The target was small ribosomal subunit protein eS17 from a Candidatus Bathyarchaeota archaeon.

Target sequence: MGKVRTELVKRISLELMERYPEAFTDDFEENKRFLIELNLDISKRLRNRVAGYITRAVKRRKALEGEVEE

Starting minibinder sequence: PLNFTKKEAVAIRRFGILVLISLERGEEVSDEAIDYFGKKIGKEVALLIIEKLKKMSREERKELMKKLLSSEERYKYELVKLLNQ

Predicted structure:
């Protein structure tokens, strides 16, 4: 099942965001660096896709927060 | 006392989390991470964070990790306070 990786990317991303709340930002390179230092037992390609998913999830969260002006 | 922008304070907290994870695993923080975060917060600050966290007991580091992972406003600058003590 070559297309299962999208669901795998989502599962890994959500687990990391739950485990390390507040550790991720809306900057892909920052998130990629953080994941590299976590030294996960996954391929570079999978890690980069996880970084992308997390970055988009953080951007969505920030957009919703920005709609509530302070 | 060291004075940081809001973005620098965020980077300090994130680097602190990475250092605590590395110390928990008995691993060194990579030179690449030190350089990356050093460009954001100052390399001397990044090295100071590593030095201070290494000197803490394992129990103190676990308590600090809880604070750094918290969304509570009172902990937002916890590591900055440590650097300024």
């Amino acid at each position: 099942m070559g297309k299962v990786r999208t669901e795998l990317v989502k599962r890994i991303s959500l687990e990391l965001m739950e485990r390390y709340p507040e550790a991720f930002t809306d900057d892909f390179e920052e998130n990629k660096r953080f994941l590299i230092e976590l030294n996960l037992d996954i391929s570079k390609r999978l890690r980069n896709r996880v970084a992308g998913y997390i970055t988009r999830a953080v951007k969505r969260r920030k957009a919703l927060e920005g709609e509530v002006e302070e | 006392p060291l004075n940081f922008t809001k973005k620098e304070a965020v980077a300090i907290r994130r680097f602190g989390i990475l250092v605590l994870i590395s110390l928990e695993r008995g691993e060194e923080v990579s030179d690449e991470a030190i350089d990356y975060f050093g460009k954001k917060i100052g390399k001397e600050v990044a090295l100071l964070i590593i030095e201070k966290l290494k000197k803490m007991s394992r129990e103190e580091r676990k308590e600090l990790m809880k604070k750094l992972l918290s969304s509570e406003e009172r902990y937002k600058y916890e590591l900055v306070k440590l650097l300024n003590q």

All structures and effects on binding described here were computed, and none was measured in an experiment.

I17R+E27M was predicted to weaken binding relative to the starting design, which remained the template. Binder Ile17, in helix 1, had rested against target Ala23 and Phe34, while binder Glu27, in a loop, only grazed target Asn39. The mutant could not be placed reliably on the target. A charged arginine is probably a poor match for that nonpolar patch, although its effect was not separated from that of E27M.

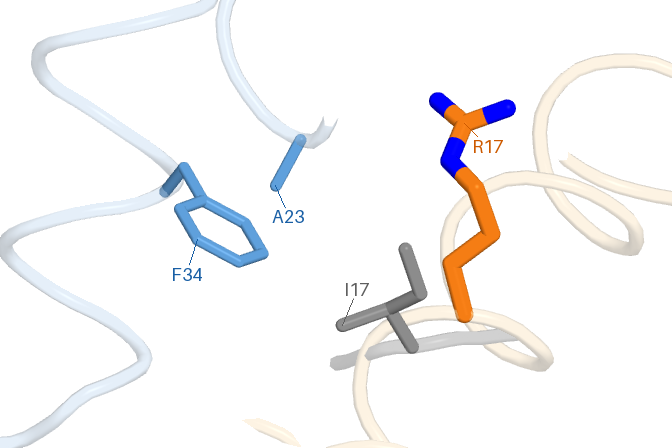
I17R beside target Ala23 and Phe34, with the old side chain in gray, the new one in orange and target residues in blue. The close-ups each come from a single predicted structure, whose polar contacts are dashed; the description keeps to bonds found in a majority of the models.

A33E+Y36D came out behind in the prediction and was dropped. In helix 2 of the template, Ala33 lay against target Glu37 and Tyr36 against target Glu30. Both mutations put a negative charge where the binder had faced a glutamate, so repulsion is a plausible cause, but there was no dependable model of the complex to confirm it.

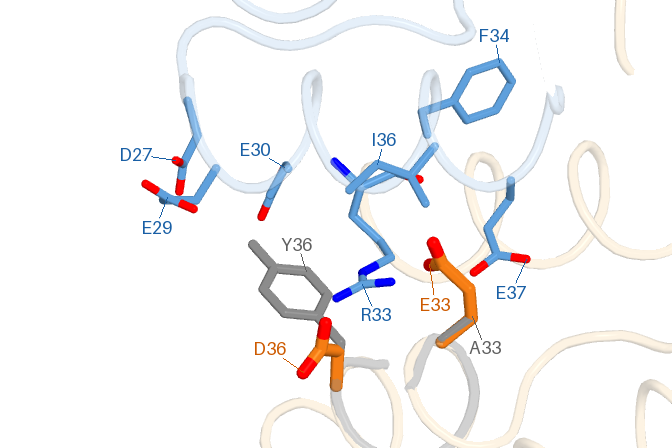
A33E+Y36D laid onto the template's pose, with target residues including Glu30, Arg33 and Glu37.

F37Y+K40I left computed binding about the same, and the template was kept. In binder helix 2, Phe37 had brushed target Arg33, and Lys40 had formed a salt bridge with target Glu30. Isoleucine cannot make that bridge, but the mutant's placement was uncertain, so the contacts did not show whether the bridge was dispensable or its loss was offset.

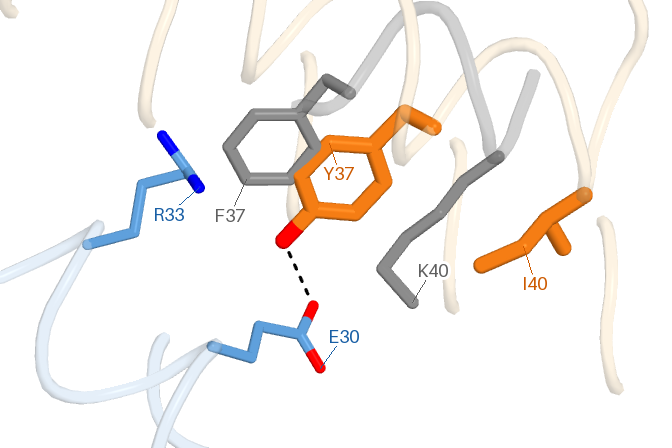
F37Y+K40I with target Glu30 and Arg33.

V10G+F37Y was predicted to strengthen binding greatly and became the template. Binder position 10, in helix 1, had no consistent target contact as either valine or glycine. Binder Tyr37 kept the light touch on target Arg33 and added one on Phe34. These small differences did not explain so large a gain. Removing the valine side chain may have let the binder settle differently, but neither mutation was tested alone.

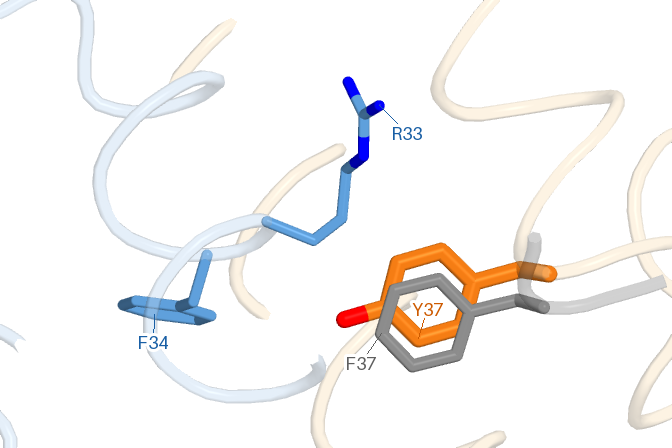
F37Y with target Arg33 and Phe34.

With I17Y+R25Y, computed binding went down sharply, and neither mutation was kept. In the template, binder Ile17 contacted target Phe34, and binder Arg25, farther along helix 1, hydrogen-bonded to the backbone of target Leu38. No trustworthy arrangement emerged for the mutant. Tyrosine may have been too bulky at position 17, unable to reproduce the backbone bond at position 25, or both.

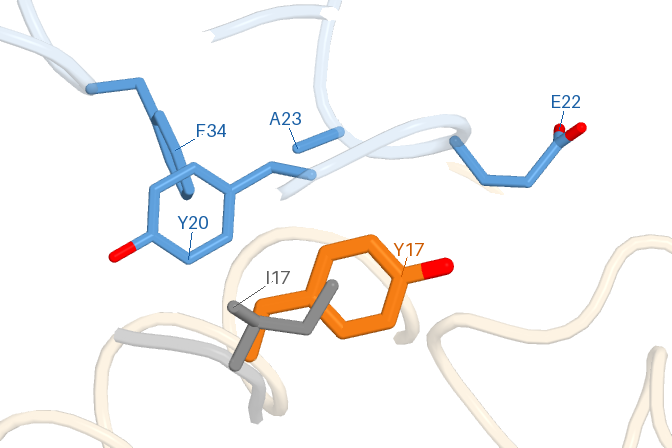
I17Y with target Tyr20, Glu22, Ala23 and Phe34.

R14S+K76R came out far behind the template in the prediction. Binder Arg14, in helix 1, had stretched across target Ala23, Thr25 and Glu30, whereas the binder's loop residue Lys76 had no lasting contact with the target. Serine is too short to cover that surface and has no charge to complement the glutamate. This made R14S the likelier cause, though the mutant's position on the target was unresolved.

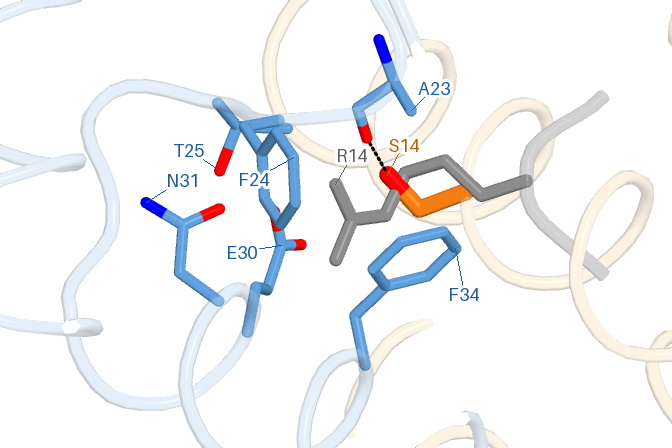
R14S with target residues including Ala23, Thr25 and Glu30.

R25K+Y36F made no appreciable difference to predicted binding and was not adopted. Binder Lys25 preserved the hydrogen bond to the backbone of target Leu38 and added one to that of Glu37. Binder Phe36 lay against target Glu30 and Arg33, as the tyrosine had, and also reached Glu29. Keeping a positive hydrogen-bond donor and an aromatic ring apparently preserved both roles, and the extra contacts brought no net benefit.

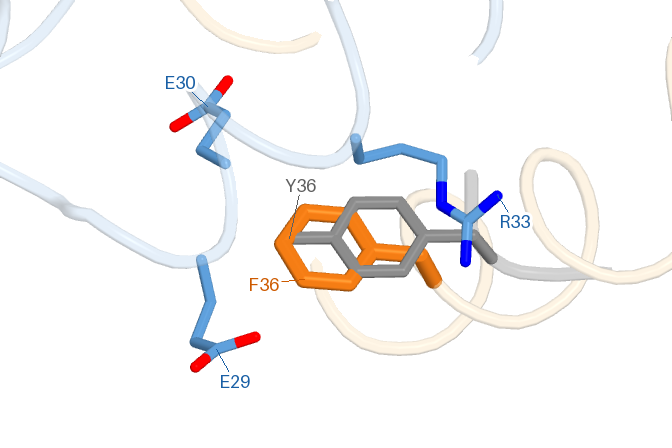
Y36F with target Glu29, Glu30 and Arg33.

L18F+L69P was predicted to impair binding severely and was discarded. Both binder leucines had made packing contacts, Leu18 in helix 1 with target Phe34 and Glu37, and Leu69 in helix 4 with target Tyr20 and Pro21. The mutant gave no reliable complex. Proline lacks the backbone NH needed for helical hydrogen bonding and may have distorted helix 4, while the larger phenylalanine may have crowded its site.

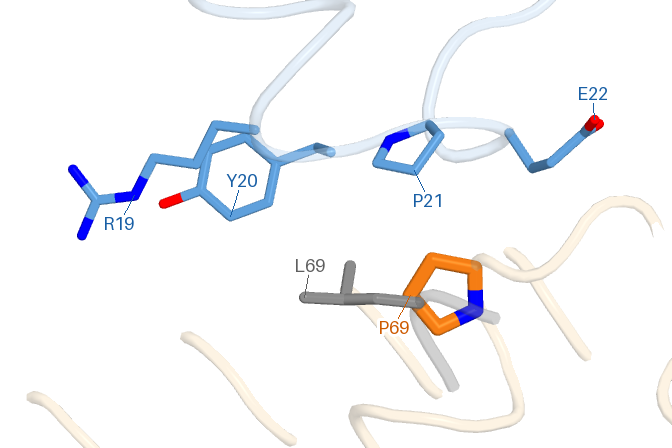
L69P with target Arg19, Tyr20, Pro21 and Glu22.

L18F+E27K also lowered computed binding steeply, leaving the template unchanged. Binder Glu27 had only skimmed target Asn39, whereas binder Leu18 had fitted against target Phe34 and Glu37. The new contacts could not be established. Two large losses sharing L18F suggested that a rigid aromatic ring suited this site poorly, although a second mutation accompanied it each time.

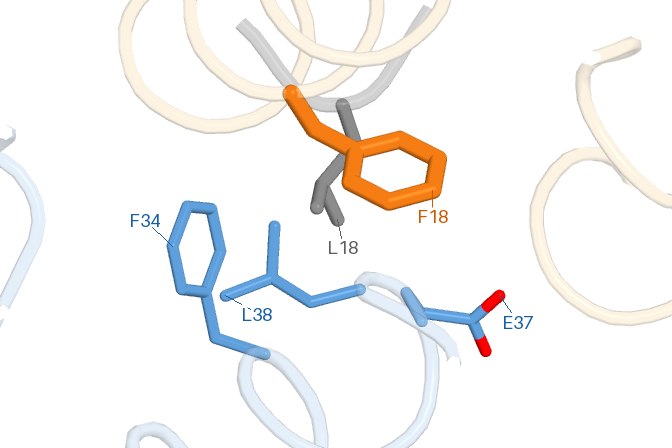
L18F with target Phe34, Glu37 and Leu38.

R14K+S30N fell far behind in the prediction and was set aside. Binder Arg14 had covered target Ala23, Thr25 and Glu30, and binder Ser30, in a loop, had hydrogen-bonded to target Glu37. How the mutant sat on the target was unclear. Lysine retains the charge but lacks arginine's flat guanidinium group, and asparagine holds its polar atoms farther out than serine does, so either might have spoiled a close fit.

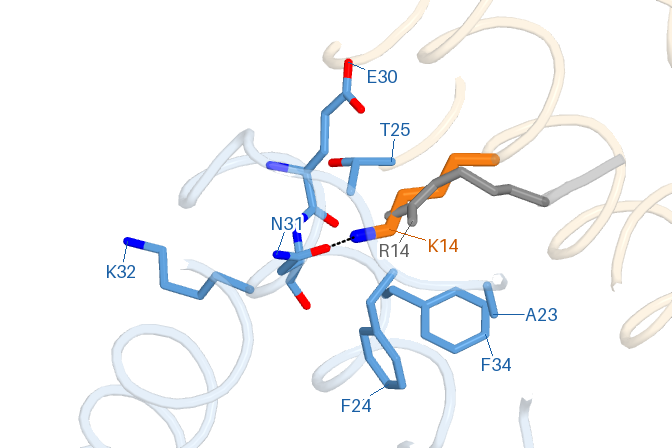
R14K with target residues including Ala23, Thr25, Glu30 and Phe34.

R14F+L18K was predicted to weaken binding greatly and was not carried forward. It removed the binder's positive charge beside target Glu30 and introduced one where binder Leu18 had met the ring of target Phe34. Both changes appeared to mismatch the local chemistry, an inference drawn from the template's contacts because the mutant had no well-defined binding mode.

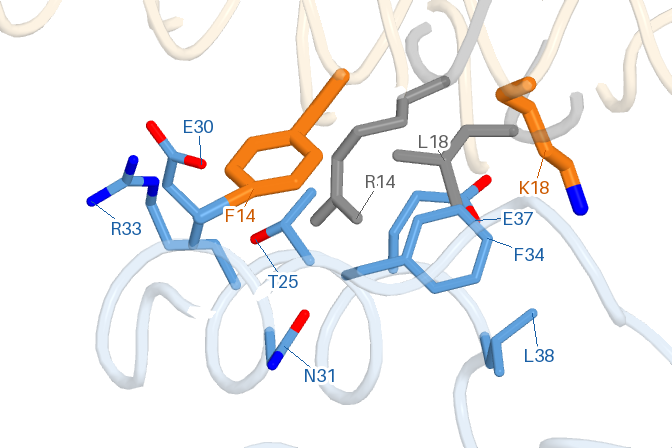
R14F+L18K with target residues including Thr25, Glu30, Phe34 and Glu37.

With A11V+Y36F, computed binding went up by a wide margin, and this mutant became the template. Binder position 11, in helix 1, made no persistent target contact before or after. Binder Phe36 added target Glu29 to the tyrosine's contacts with Glu30 and Arg33. Elsewhere, binder Ile21 gained contact with target Leu38, binder Tyr37 met target Glu30, and binder Lys40 formed a salt bridge with target Asp27. Phe36 had made the same contacts in R25K+Y36F without a net gain, so the larger side chain at position 11 may have helped indirectly by adjusting how the helices sat. A11V was not tested alone, however.

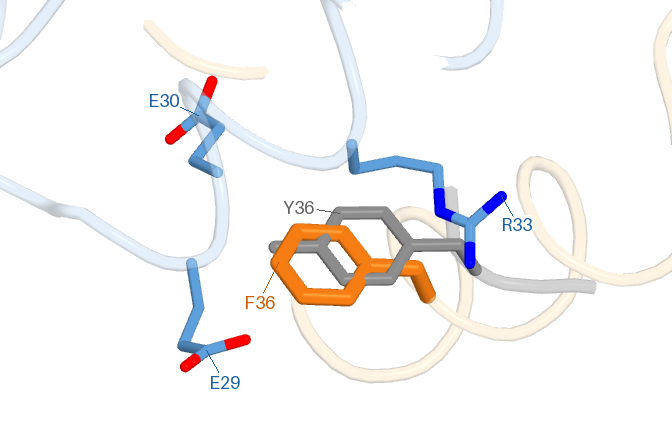
Y36F, from A11V+Y36F, with target Glu29, Glu30 and Arg33.

R13H+S30W came out far behind this template in the prediction and was rejected. Binder Arg13, in helix 1, had lain against target Glu22 and formed a salt bridge with it, whereas His13 held no stable contact. Binder Trp30 traded the serine's hydrogen bond to target Glu37 for glancing contacts with Ile36, Glu37 and Asn39. Binder Arg14, Ile17 and Ile21 also lost their packing against target Glu30, Ala23 and Leu38, respectively, although binder Lys40 gained packing and a salt bridge with Glu30. Losing the two polar anchors seemed to loosen helix 1 along much of its length.

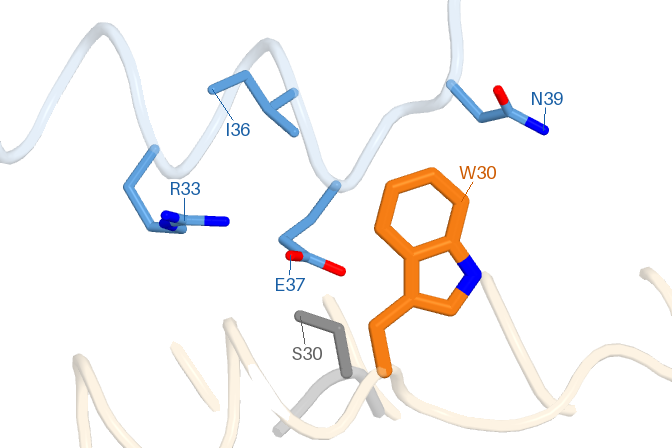
S30W with target Arg33, Ile36, Glu37 and Asn39.

S22K+L68E was predicted to improve binding and was taken as the template. Binder Ser22, in helix 1, had made no regular contact, but the longer Lys22 reached target Glu37, forming a salt bridge to its side chain and a hydrogen bond to its backbone. In helix 4, binder position 68 only grazed target Glu22 as either leucine or glutamate, and binder Met65 gained contact with target Tyr20. The lysine's bonds offered the most direct explanation, though a contribution from L68E could not be excluded.

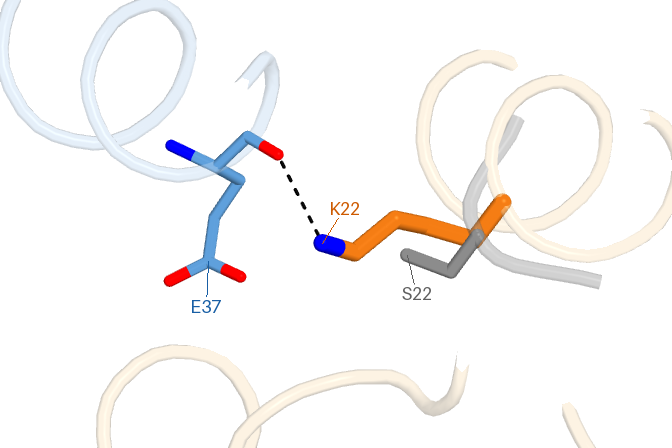
S22K with target Glu37.

Computed binding went down with K40N+R74Y, so the template stood. Binder Lys40 had formed a salt bridge with target Asp27, and binder Arg74, in a loop, had formed one with target Glu22. Neither neutral replacement maintained a target contact. The loss of these charge pairs probably accounted for the decline, but the share of each was unknown.

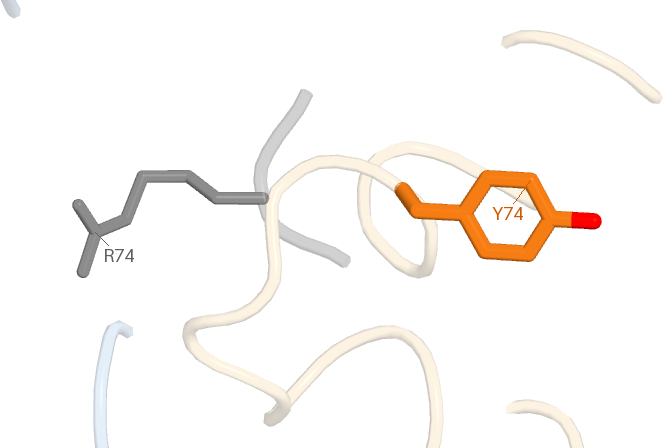
R74Y with the template laid onto the mutant's pose and no target residue near enough to be drawn.

I17V+L18V was predicted to weaken binding and was not retained. Binder Val17 still met target Phe34 but no longer reached Ala23, while binder Val18 kept the leucine's contacts with target Phe34 and Glu37. Binder Arg13 lost its packing and salt bridge with target Glu22, and binder Arg14 lost its packing against target Glu30. In exchange, binder Lys40 gained packing and a salt bridge with target Glu30, and binder Ser71 met target Glu22. The shorter valines probably filled the space around the target's Phe34 less completely and shifted the neighboring contacts.

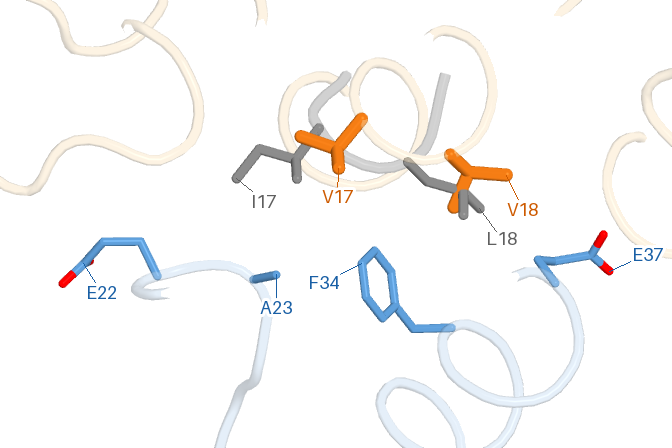
I17V+L18V with target Glu22, Ala23, Phe34 and Glu37.

The best design overall carried V10G+A11V+S22K+Y36F+F37Y+L68E and came out far ahead of the starting design in the prediction, with a confidently modelled interface.

Final sequence: PLNFTKKEAGVIRRFGILVLIKLERGEEVSDEAIDFYGKKIGKEVALLIIEKLKKMSREERKELMKKELSSEERYKYELVKLLNQ

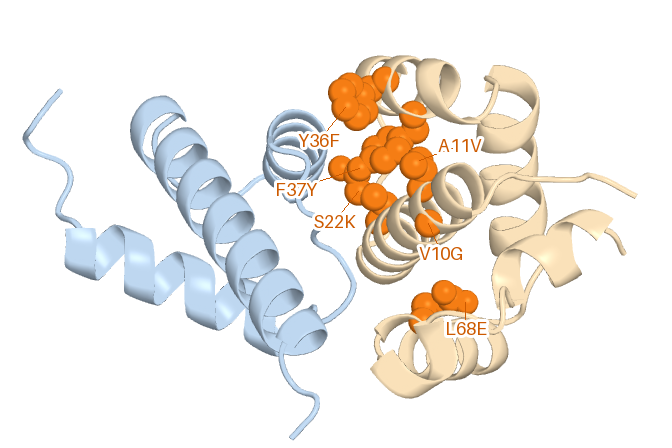
The whole final complex, with the target in pale blue, the binder in pale orange and the side chains that differ from the start as orange spheres.

Because mutations came in pairs, the preferences at single positions are inferences. At the center of the interface, the predictions favored medium-sized aliphatic side chains on binder helix 1: Ile17 against target Ala23 and Phe34, Leu18 against target Phe34 and Glu37, and Ile21, which was never varied, against target Tyr20 and Leu38. Binder Met65 and Leu69 extended the nonpolar cover over target Tyr20. On helix 2, the best design placed a small Ala33 against target Glu37 and the aromatic Phe36 and Tyr37 along target Glu30 and Arg33.

Around this center, the predictions favored long, positive side chains facing the target's acidic residues: binder Arg13 and Arg74 at target Glu22, binder Arg14 at target Glu30, binder Lys22 at target Glu37 and binder Lys40 at target Asp27. They also favored keeping the small, hydrogen-bonding binder Ser30 beside target Glu37, while either arginine or lysine at binder position 25 reached the backbone of target Leu38. Binder Gly10 and Val11 made no steady contact, yet each arrived with a large predicted gain, so positions outside the contact surface also deserved attention.

The predictions disfavored mutants with charged, aromatic or shorter side chains at binder positions 17 and 18, replacements for Arg14 or Ser30, acidic residues at positions 33 and 36, or proline at position 69, as well as those that gave up a salt bridge to target Glu22.